# Side-chain swaps in a minibinder against a CoA-binding protein

The target was a CoA-binding protein from the Bacteroidota/Chlorobiota group of bacteria, possibly a single domain of it, and the binder was a 73-residue minibinder. All structures and binding effects described here were computed, not measured.

Target sequence: MTTEDVLNNYKKIAVLGFSQNPVRPSNHITIYLQKVGYTVYGVNPGLAGREVDGIKCYGSLSEIKDEVDIVNVFRNARYLPEIIDEVLSLPYKPKVIWTQLEVVNADAKARAIAAGIDYVEDKCIYVEHKLNPNVKK

Starting binder: MKKLTDRELAEKLVAEYGEEGAYENIPIGTPVSELSDEQVREVLVAFRYFFILKSGGPVTIEDLQKIAHEIYQ

The two are predicted to dock like this:
Amino acid sequence: MTTEDVLNNYKKIAVLGFSQNPVRPSNHITIYLQKVGYTVYGVNPGLAGREVDGIKCYGSLSEIKDEVDIVNVFRNARYLPEIIDEVLSLPYKPKVIWTQLEVVNADAKARAIAAGIDYVEDKCIYVEHKLNPNVKK
Amino acid sequence: MKKLTDRELAEKLVAEYGEEGAYENIPIGTPVSELSDEQVREVLVAFRYFFILKSGGPVTIEDLQKIAHEIYQ
């Protein structure tokens, strides 16, 4: 799927590496996604059970009660192997894994695709939403 | 124009814009000289985000090179 297809067809976004610090891109961009109509879930072990700027936070992806569509990854690429492990252990299959800038690992990508999960790699979800006129605003 | 190494680029950007490009897990005030090569790269990615959010458009490492050269030109 193209990035515009992903952003137009899916609504529930888990943000892995969400931060309560307003200078962090994972904070600012998540607030933007919520503002433009997505349902967002902040994932950070240190924020489990909290609500930050109207964003409900969870200690892990598996703690989210809803089935999320997009797993948006801000965490360092060294965590991708364990992130793929966690995604594959869920009782459902997310639609797409979307990694942010320089969050790249070829083996992790191949594992997700082999499991039938779409993969967007090394792209800023804010830029793809904001600048593409074919993305519903 | 001379292409700066990642470390030289990070040093110039931190000197001009401070640590508002915020790199998580690195204490405020840590000199760039004390960072690993991986941490230096994380600083550059943080500056990509800083300028992305300021401009509303894509920002590459090459764009950071141009910004850094304009600081001292």

The target's site combined a largely nonpolar surface (Pro25, Ile29, Phe74, Leu101, Cys124, Tyr126 and Val127) with polar and charged residues, including Arg24, Asn76, Arg78, Gln100 and Glu102. The starting binder laid its second helix across this site, with a loop on either side also making contact. Each step was built on the baseline, the best design up to that point, and compared with it.

## Step 1: isoleucine 52 to valine, proline 58 to methionine

With Val52 and Met58, the design was predicted to bind more tightly. In the second helix, Val52 rested against the target's Tyr126 and Val127, as isoleucine had. In the following loop, Met58 kept proline's contact with the target's Val127 and also reached Leu101, plausibly because its side chain is long and flexible.

The binder's Tyr23 also settled against the target's Phe74 and Arg75 and hydrogen-bonded to the Leu101 backbone, while binder residues 22 and 42 lost hydrogen bonds. Neither swap could be credited alone, and both entered the baseline.

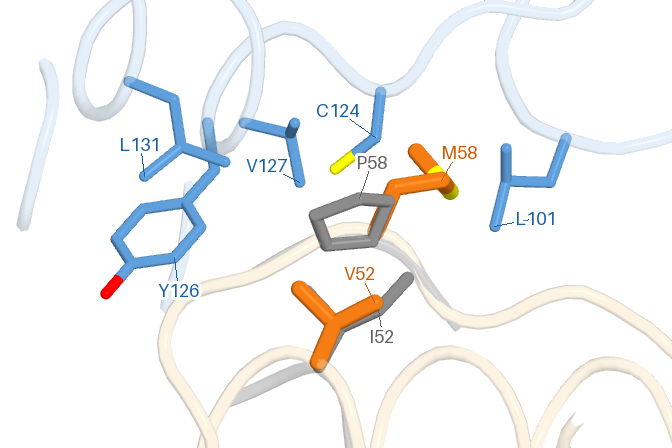
Isoleucine 52 to valine and proline 58 to methionine near Leu101, Tyr126 and Val127, with old side chains gray, new ones orange and target residues blue. Here and below, any dashes link polar atoms that lie close in one sampled model; the description keeps to bonds found in a majority of the models.

## Step 2: tyrosine 49 to isoleucine, methionine 58 to tryptophan

This pair was predicted to bind far more weakly, and no reliable complex emerged. From the second helix, Tyr49 had touched the target's Pro25, Ile29, Leu101 and Cys124 while hydrogen-bonding to Gln100 and the Leu101 backbone. Isoleucine has neither that reach nor a hydroxyl, though bulky tryptophan may also have fitted poorly at position 58.

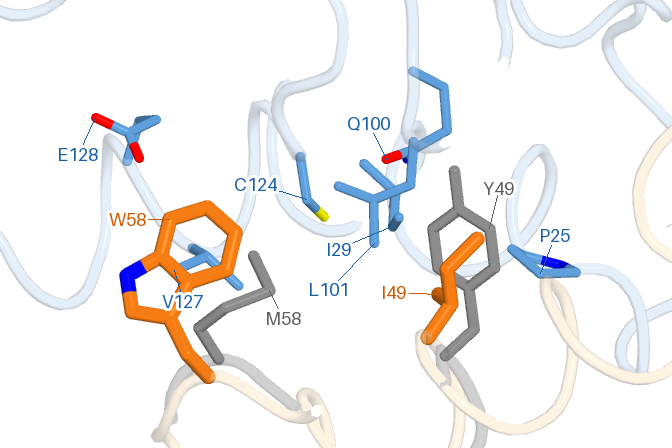
Tyrosine 49 to isoleucine and methionine 58 to tryptophan, with the target's Pro25, Ile29, Gln100, Leu101 and Val127.

## Step 3: glycine 21 to asparagine, tyrosine 23 to phenylalanine

These loop swaps gave a design predicted to bind more weakly. Asn21, like glycine, only grazed the target. Phe23 kept a backbone hydrogen bond to the target's Arg24 but lost tyrosine's packing on Phe74, Arg75 and Val103 and its bond to Leu101. Removing the hydroxyl may have shifted the loop, since the binder's Glu24 also parted from the target's Arg78, and its Asn25 lost a hydrogen bond to Arg24.

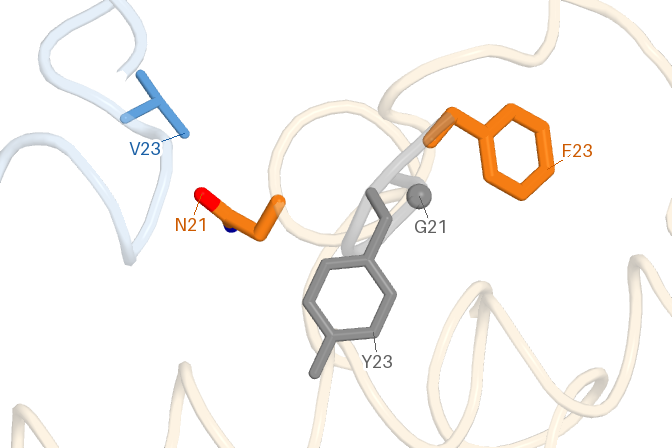
Tyrosine 23 to phenylalanine and glycine 21 to asparagine near the target's Val23, with the old binder laid onto the new pose.

## Step 4: isoleucine 28 to alanine, methionine 58 to proline

The variant with Ala28 and Pro58 was predicted to bind far more weakly and could not be placed with confidence. The binder's Ile28, in a loop, had no consistent target contact, so it may instead have supported the fold. Proline removed the methionine that had reached the target's Leu101, but the starting design had docked with proline there.

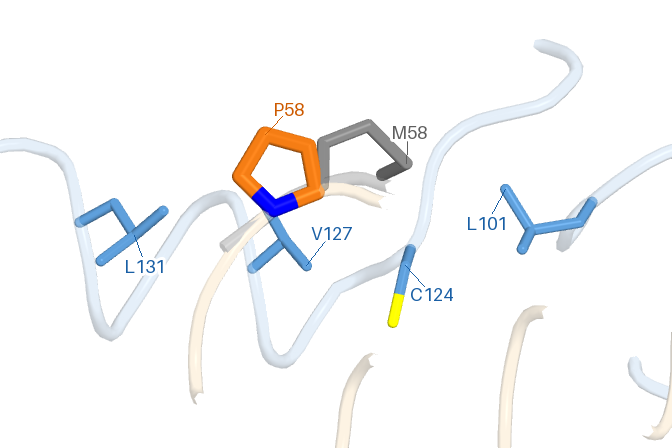
Methionine 58 to proline, with the target's Leu101, Cys124, Val127 and Leu131.

## Step 5: glycine 21 to alanine, tyrosine 23 to phenylalanine

Combining Ala21 with Phe23 left the binder predicted to bind far more weakly. Ala21 made no lasting contact, and Phe23 merely brushed the target's Arg24. The bonds from the binder's Glu24 and Asn25 disappeared again, as did the hydrogen bond from its Glu38 to the target's Asn76. Alanine may have suited this loop's backbone less well than asparagine.

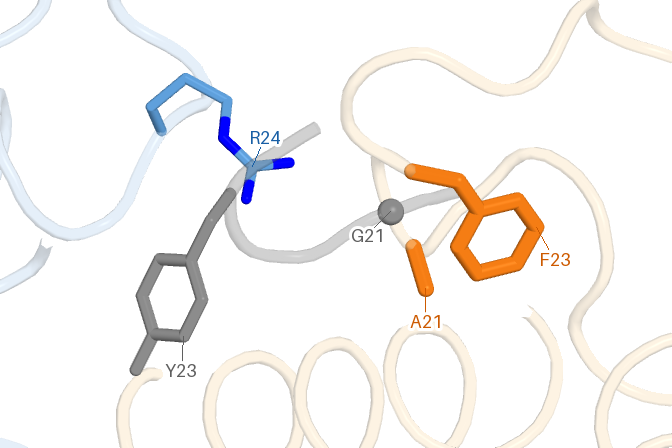
Tyrosine 23 to phenylalanine and glycine 21 to alanine near the target's Arg24, with the old binder laid onto the new pose.

## Step 6: tyrosine 23 to phenylalanine, leucine 53 to phenylalanine

With both phenylalanines, the design was predicted to bind far more weakly. In the second helix, Phe53 added the target's Ile29 to leucine's contacts with His28 and Tyr126. Phe23, however, retained only the backbone bond to the target's Arg24, and the binder's Glu24 and Asn25 again lost their bonds. The extra helix contact apparently did not compensate.

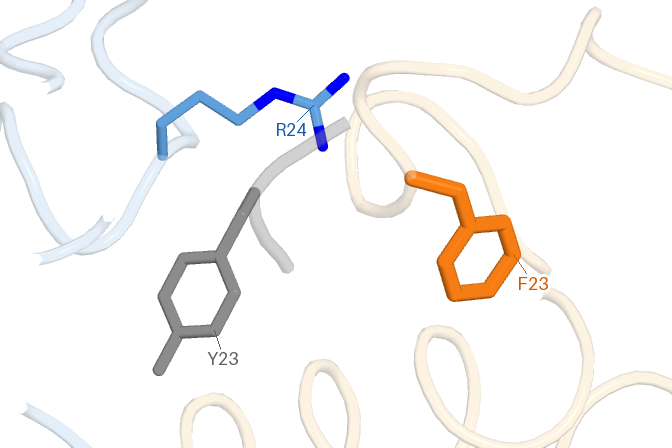
Tyrosine 23 to phenylalanine near the target's Arg24, with the old binder laid onto the new pose.

## Step 7: alanine 22 to leucine, glycine 57 to proline

These swaps, in separate loops, produced a design predicted to bind far more weakly. Old and new residues alike only skimmed the target, position 22 near Arg24 and position 57 near Leu131. The cost was probably indirect: proline restricts a backbone that glycine leaves free, and leucine may have displaced its neighbors. The binder's Tyr23 lost the target's Leu101 and Val103, and its Glu24 traded a salt bridge with Arg78 for one with Arg24.

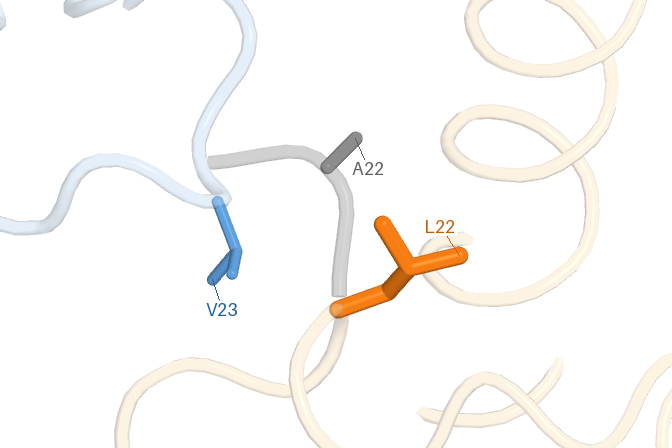
Alanine 22 to leucine near the target's Val23, with the old binder laid onto the new pose.

## Step 8: glutamate 24 to isoleucine, asparagine 25 to aspartate

The binder carrying Ile24 and Asp25 was predicted to bind more weakly. Ile24 gave up glutamate's salt bridge to the target's Arg78, instead touching Gly17 and making a backbone hydrogen bond to Arg24. Asp25 exchanged a hydrogen bond to the target's Arg24 for a salt bridge with Arg75 and a bond to the Asn76 backbone. These new loop contacts did not readily explain the decline.

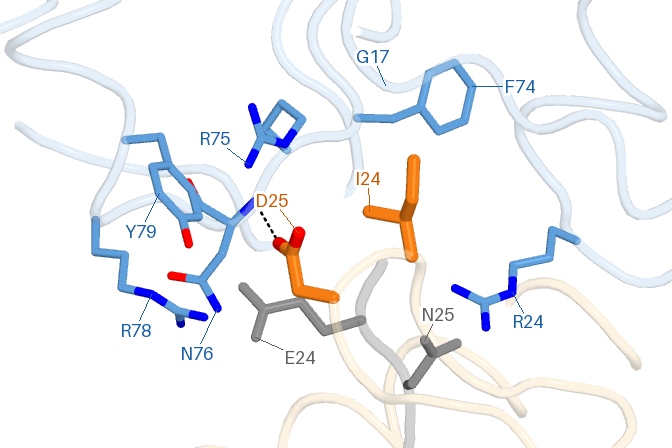
Glutamate 24 to isoleucine and asparagine 25 to aspartate, with the target's Gly17, Arg24, Arg75, Asn76 and Arg78.

## Step 9: glutamate 42 to proline, valine 45 to isoleucine

After these swaps in the second helix, the design was predicted to bind far more weakly. Ile45 lay against the target's Glu102 as valine had, while Pro42 lost glutamate's faint contact with Asn76. Proline cannot donate a helical backbone hydrogen bond, making distortion a likely cause. The binder's Tyr23 also left the target's Phe74, Arg75 and Leu101.

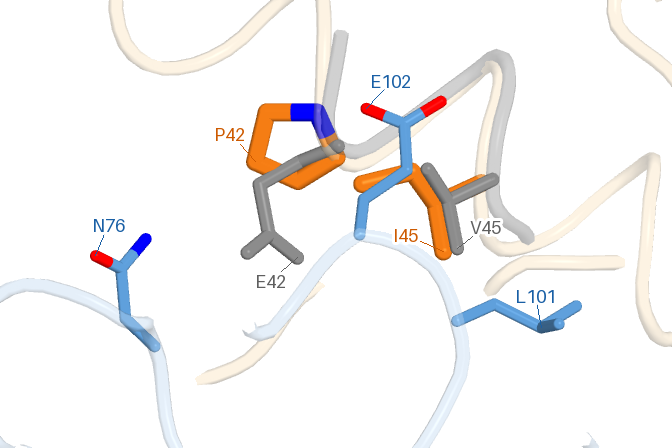
Valine 45 to isoleucine and glutamate 42 to proline, with the target's Asn76, Leu101 and Glu102.

## Step 10: leucine 53 to glutamine, glycine 57 to isoleucine

This variant was predicted to bind far more weakly, with no dependable binding position. Leu53 had rested against the target's His28 and Tyr126, rings that polar glutamine might cover less well. Gly57 had hardly touched the target, but branched isoleucine could have strained the loop leaving the helix.

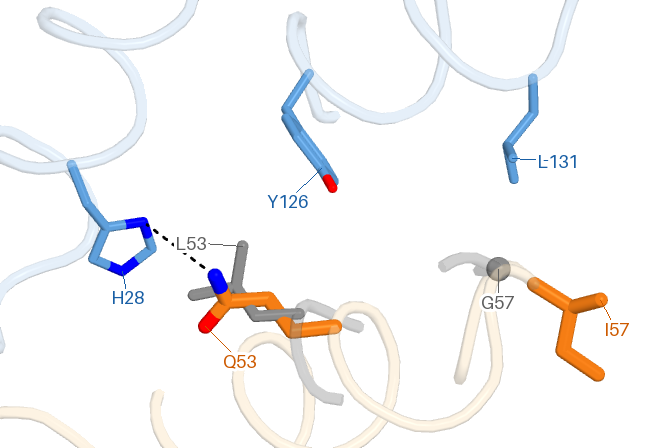
Leucine 53 to glutamine and glycine 57 to isoleucine, with the target's His28, Tyr126 and Leu131.

## Step 11: glutamate 20 to valine, tyrosine 23 to phenylalanine

Pairing Val20 with Phe23 yielded a design predicted to bind far more weakly. Loop position 20 stayed at the fringe of the target's Val23. Phe23 again kept only its backbone bond to the target's Arg24, and the bonds from the binder's Glu24 and Asn25 broke. New hydrogen bonds from its Ala22 and Glu42 apparently did not offset this recurring pattern.

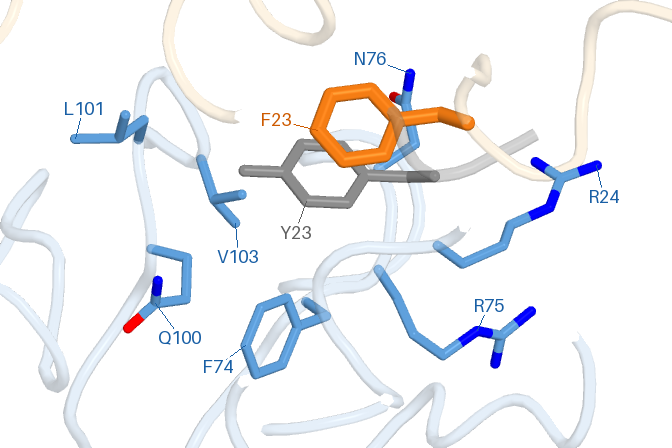
Tyrosine 23 to phenylalanine, with the target's Arg24, Phe74, Arg75, Leu101 and Val103.

## Step 12: glutamate 38 to arginine, glycine 56 to aspartate

With Arg38 and Asp56, the binder was predicted to bind far more weakly, and its placement was uncertain. From the second helix, Glu38 had hydrogen-bonded to the target's Asn76 and formed a salt bridge with Arg78, so arginine probably turned attraction into repulsion. Replacing Gly56, a loop residue just grazing the target's Leu131, may have added to the cost.

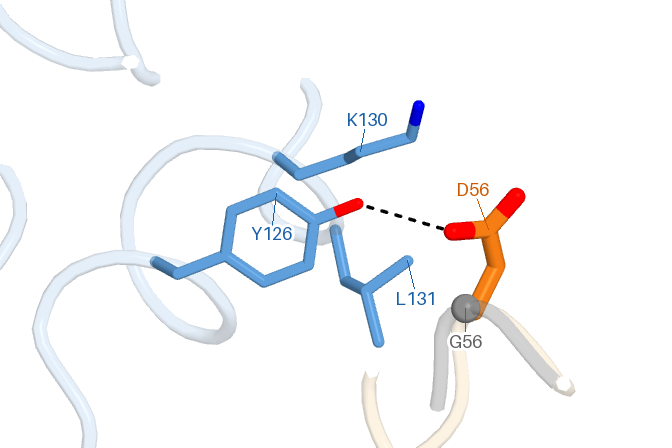
Glycine 56 to aspartate, with the target's Tyr126, Lys130 and Leu131.

## Step 13: tyrosine 23 to arginine, methionine 58 to leucine

The design with Arg23 and Leu58 was predicted to bind far more weakly. Arg23 held none of tyrosine's contacts, perhaps repelled by the target's Arg24 and Arg75. The shorter Leu58 missed the target's Leu101 and only brushed Val127 and Leu131. The binder's Glu24 and Asn25 lost their bonds, and its Tyr49 lost the target's Cys124.

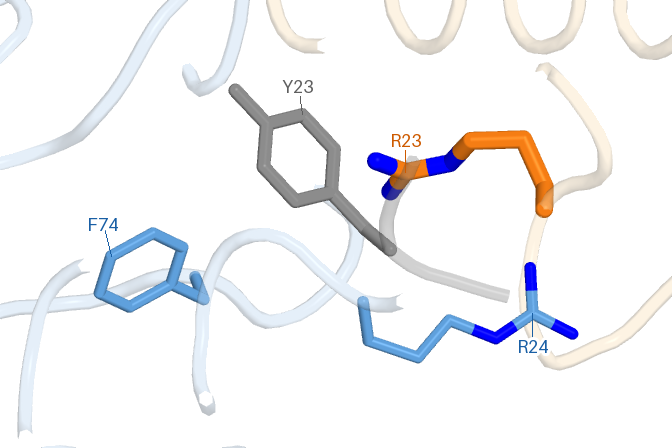
Tyrosine 23 to arginine near the target's Arg24 and Phe74, with the old binder laid onto the new pose.

## Step 14: glycine 21 to asparagine, valine 52 to isoleucine

With Asn21 and the restored Ile52, the design was predicted to bind more tightly, and both swaps joined the baseline. Their own contacts did not explain why: Asn21 had no regular partner, and Ile52 touched the target's Tyr126 but no longer Val127.

The gain may have come from a reseating of the binder. Its Leu53 reached the target's Ile29, its Glu42 hydrogen-bonded to Asn76, and its Glu24 lay against Arg24. The binder's Tyr23 left the target's Phe74, Arg75 and Leu101, so those contacts were not essential.

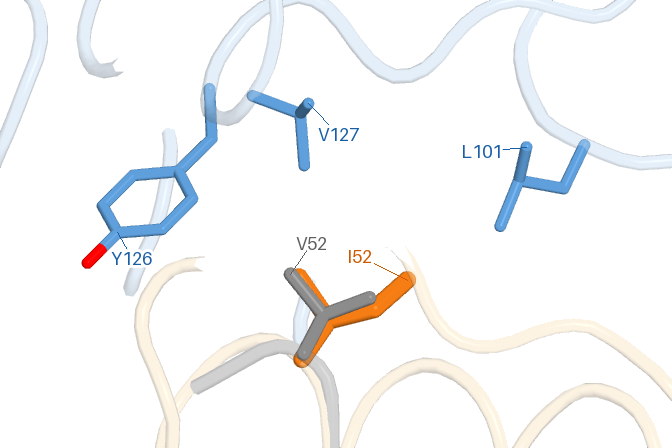
Valine 52 to isoleucine, with the target's Leu101, Tyr126 and Val127.

## Step 15: tyrosine 23 to phenylalanine, leucine 53 to phenylalanine

On the new baseline, this pair was predicted to bind more weakly. Phe23 lost the backbone hydrogen bond to the target's Arg24. Phe53 kept the target's His28 and Tyr126 but missed Pro25 and Ile29, which leucine had reached, so the larger side chain covered less of the site.

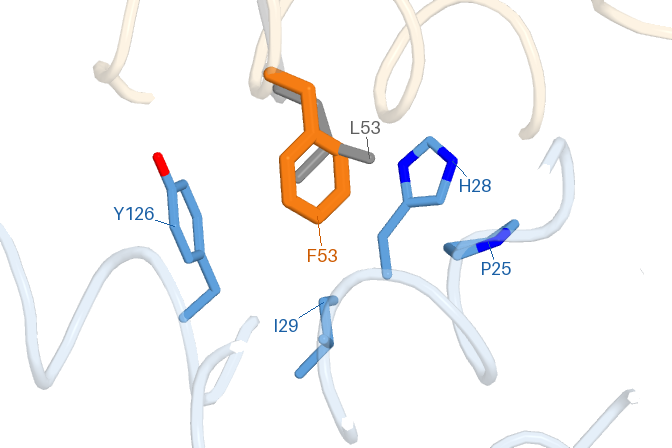
Leucine 53 to phenylalanine, with the target's Pro25, His28, Ile29 and Tyr126.

## Step 16: leucine 53 to phenylalanine, methionine 58 to proline

Together, Phe53 and Pro58 gave a binder predicted to bind more weakly. Phe53 matched leucine's contacts this time, and Pro58 touched the target's Leu131 as well as Val127. However, the binder's Tyr23 lost its bond to the target's Arg24, and its Tyr49 lost Phe74. The more rigid side chains may have nudged the binder out of position.

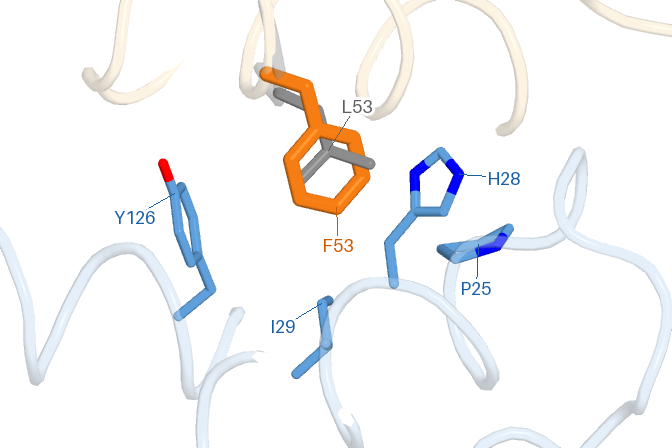
Leucine 53 to phenylalanine, with the target's Pro25, His28, Ile29 and Tyr126.

## The final design

The best design came from step 14. It had a confidently modelled interface and was predicted to bind far more tightly than the start, from which it differed only by glycine 21 to asparagine and proline 58 to methionine.

Final binder: MKKLTDRELAEKLVAEYGEENAYENIPIGTPVSELSDEQVREVLVAFRYFFILKSGGMVTIEDLQKIAHEIYQ

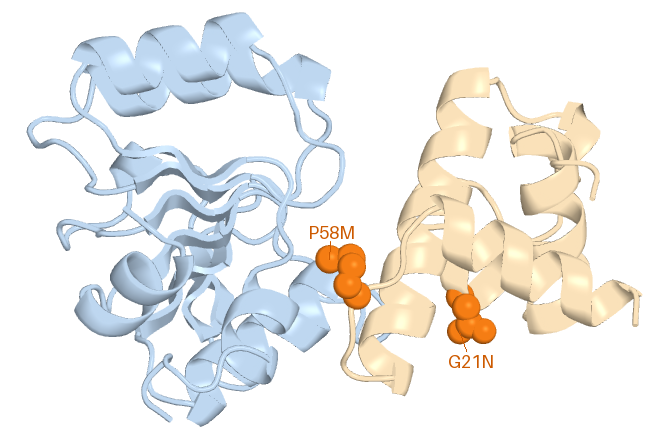
The whole final complex, with the target pale blue, the binder pale orange and side chains that differ from the start as orange spheres.

## What this target wants

Because swaps came in pairs, preferences at single positions remained inferences. The predictions favored an intact second helix centered on Tyr49, its ring on the target's nonpolar surface and its hydroxyl near Gln100 and the Leu101 backbone. Beside it, they favored aliphatic side chains: Ile52 against the target's Tyr126, Leu53 against Pro25, His28, Ile29 and Tyr126, and Met58 against Val127.

Along the rest of the helix, the favored design matched the target's polar groups, with Glu38 facing Arg78 and Asn76, Glu42 facing Asn76, and Arg41 facing Glu102. Its Val45 also rested on the target's Glu102, and its Arg48 on Leu101. In the preceding loop, the predictions favored Tyr23 and Glu24 near the target's Arg24, with Asn21 alongside.

They disfavored designs that put positive charge near the target's arginines, introduced proline into the helix, shortened the binder's Ile28, or replaced its Tyr23, Tyr49, Leu53, Gly56 or Gly57. Extra contacts alone did not reliably bring tighter predicted binding.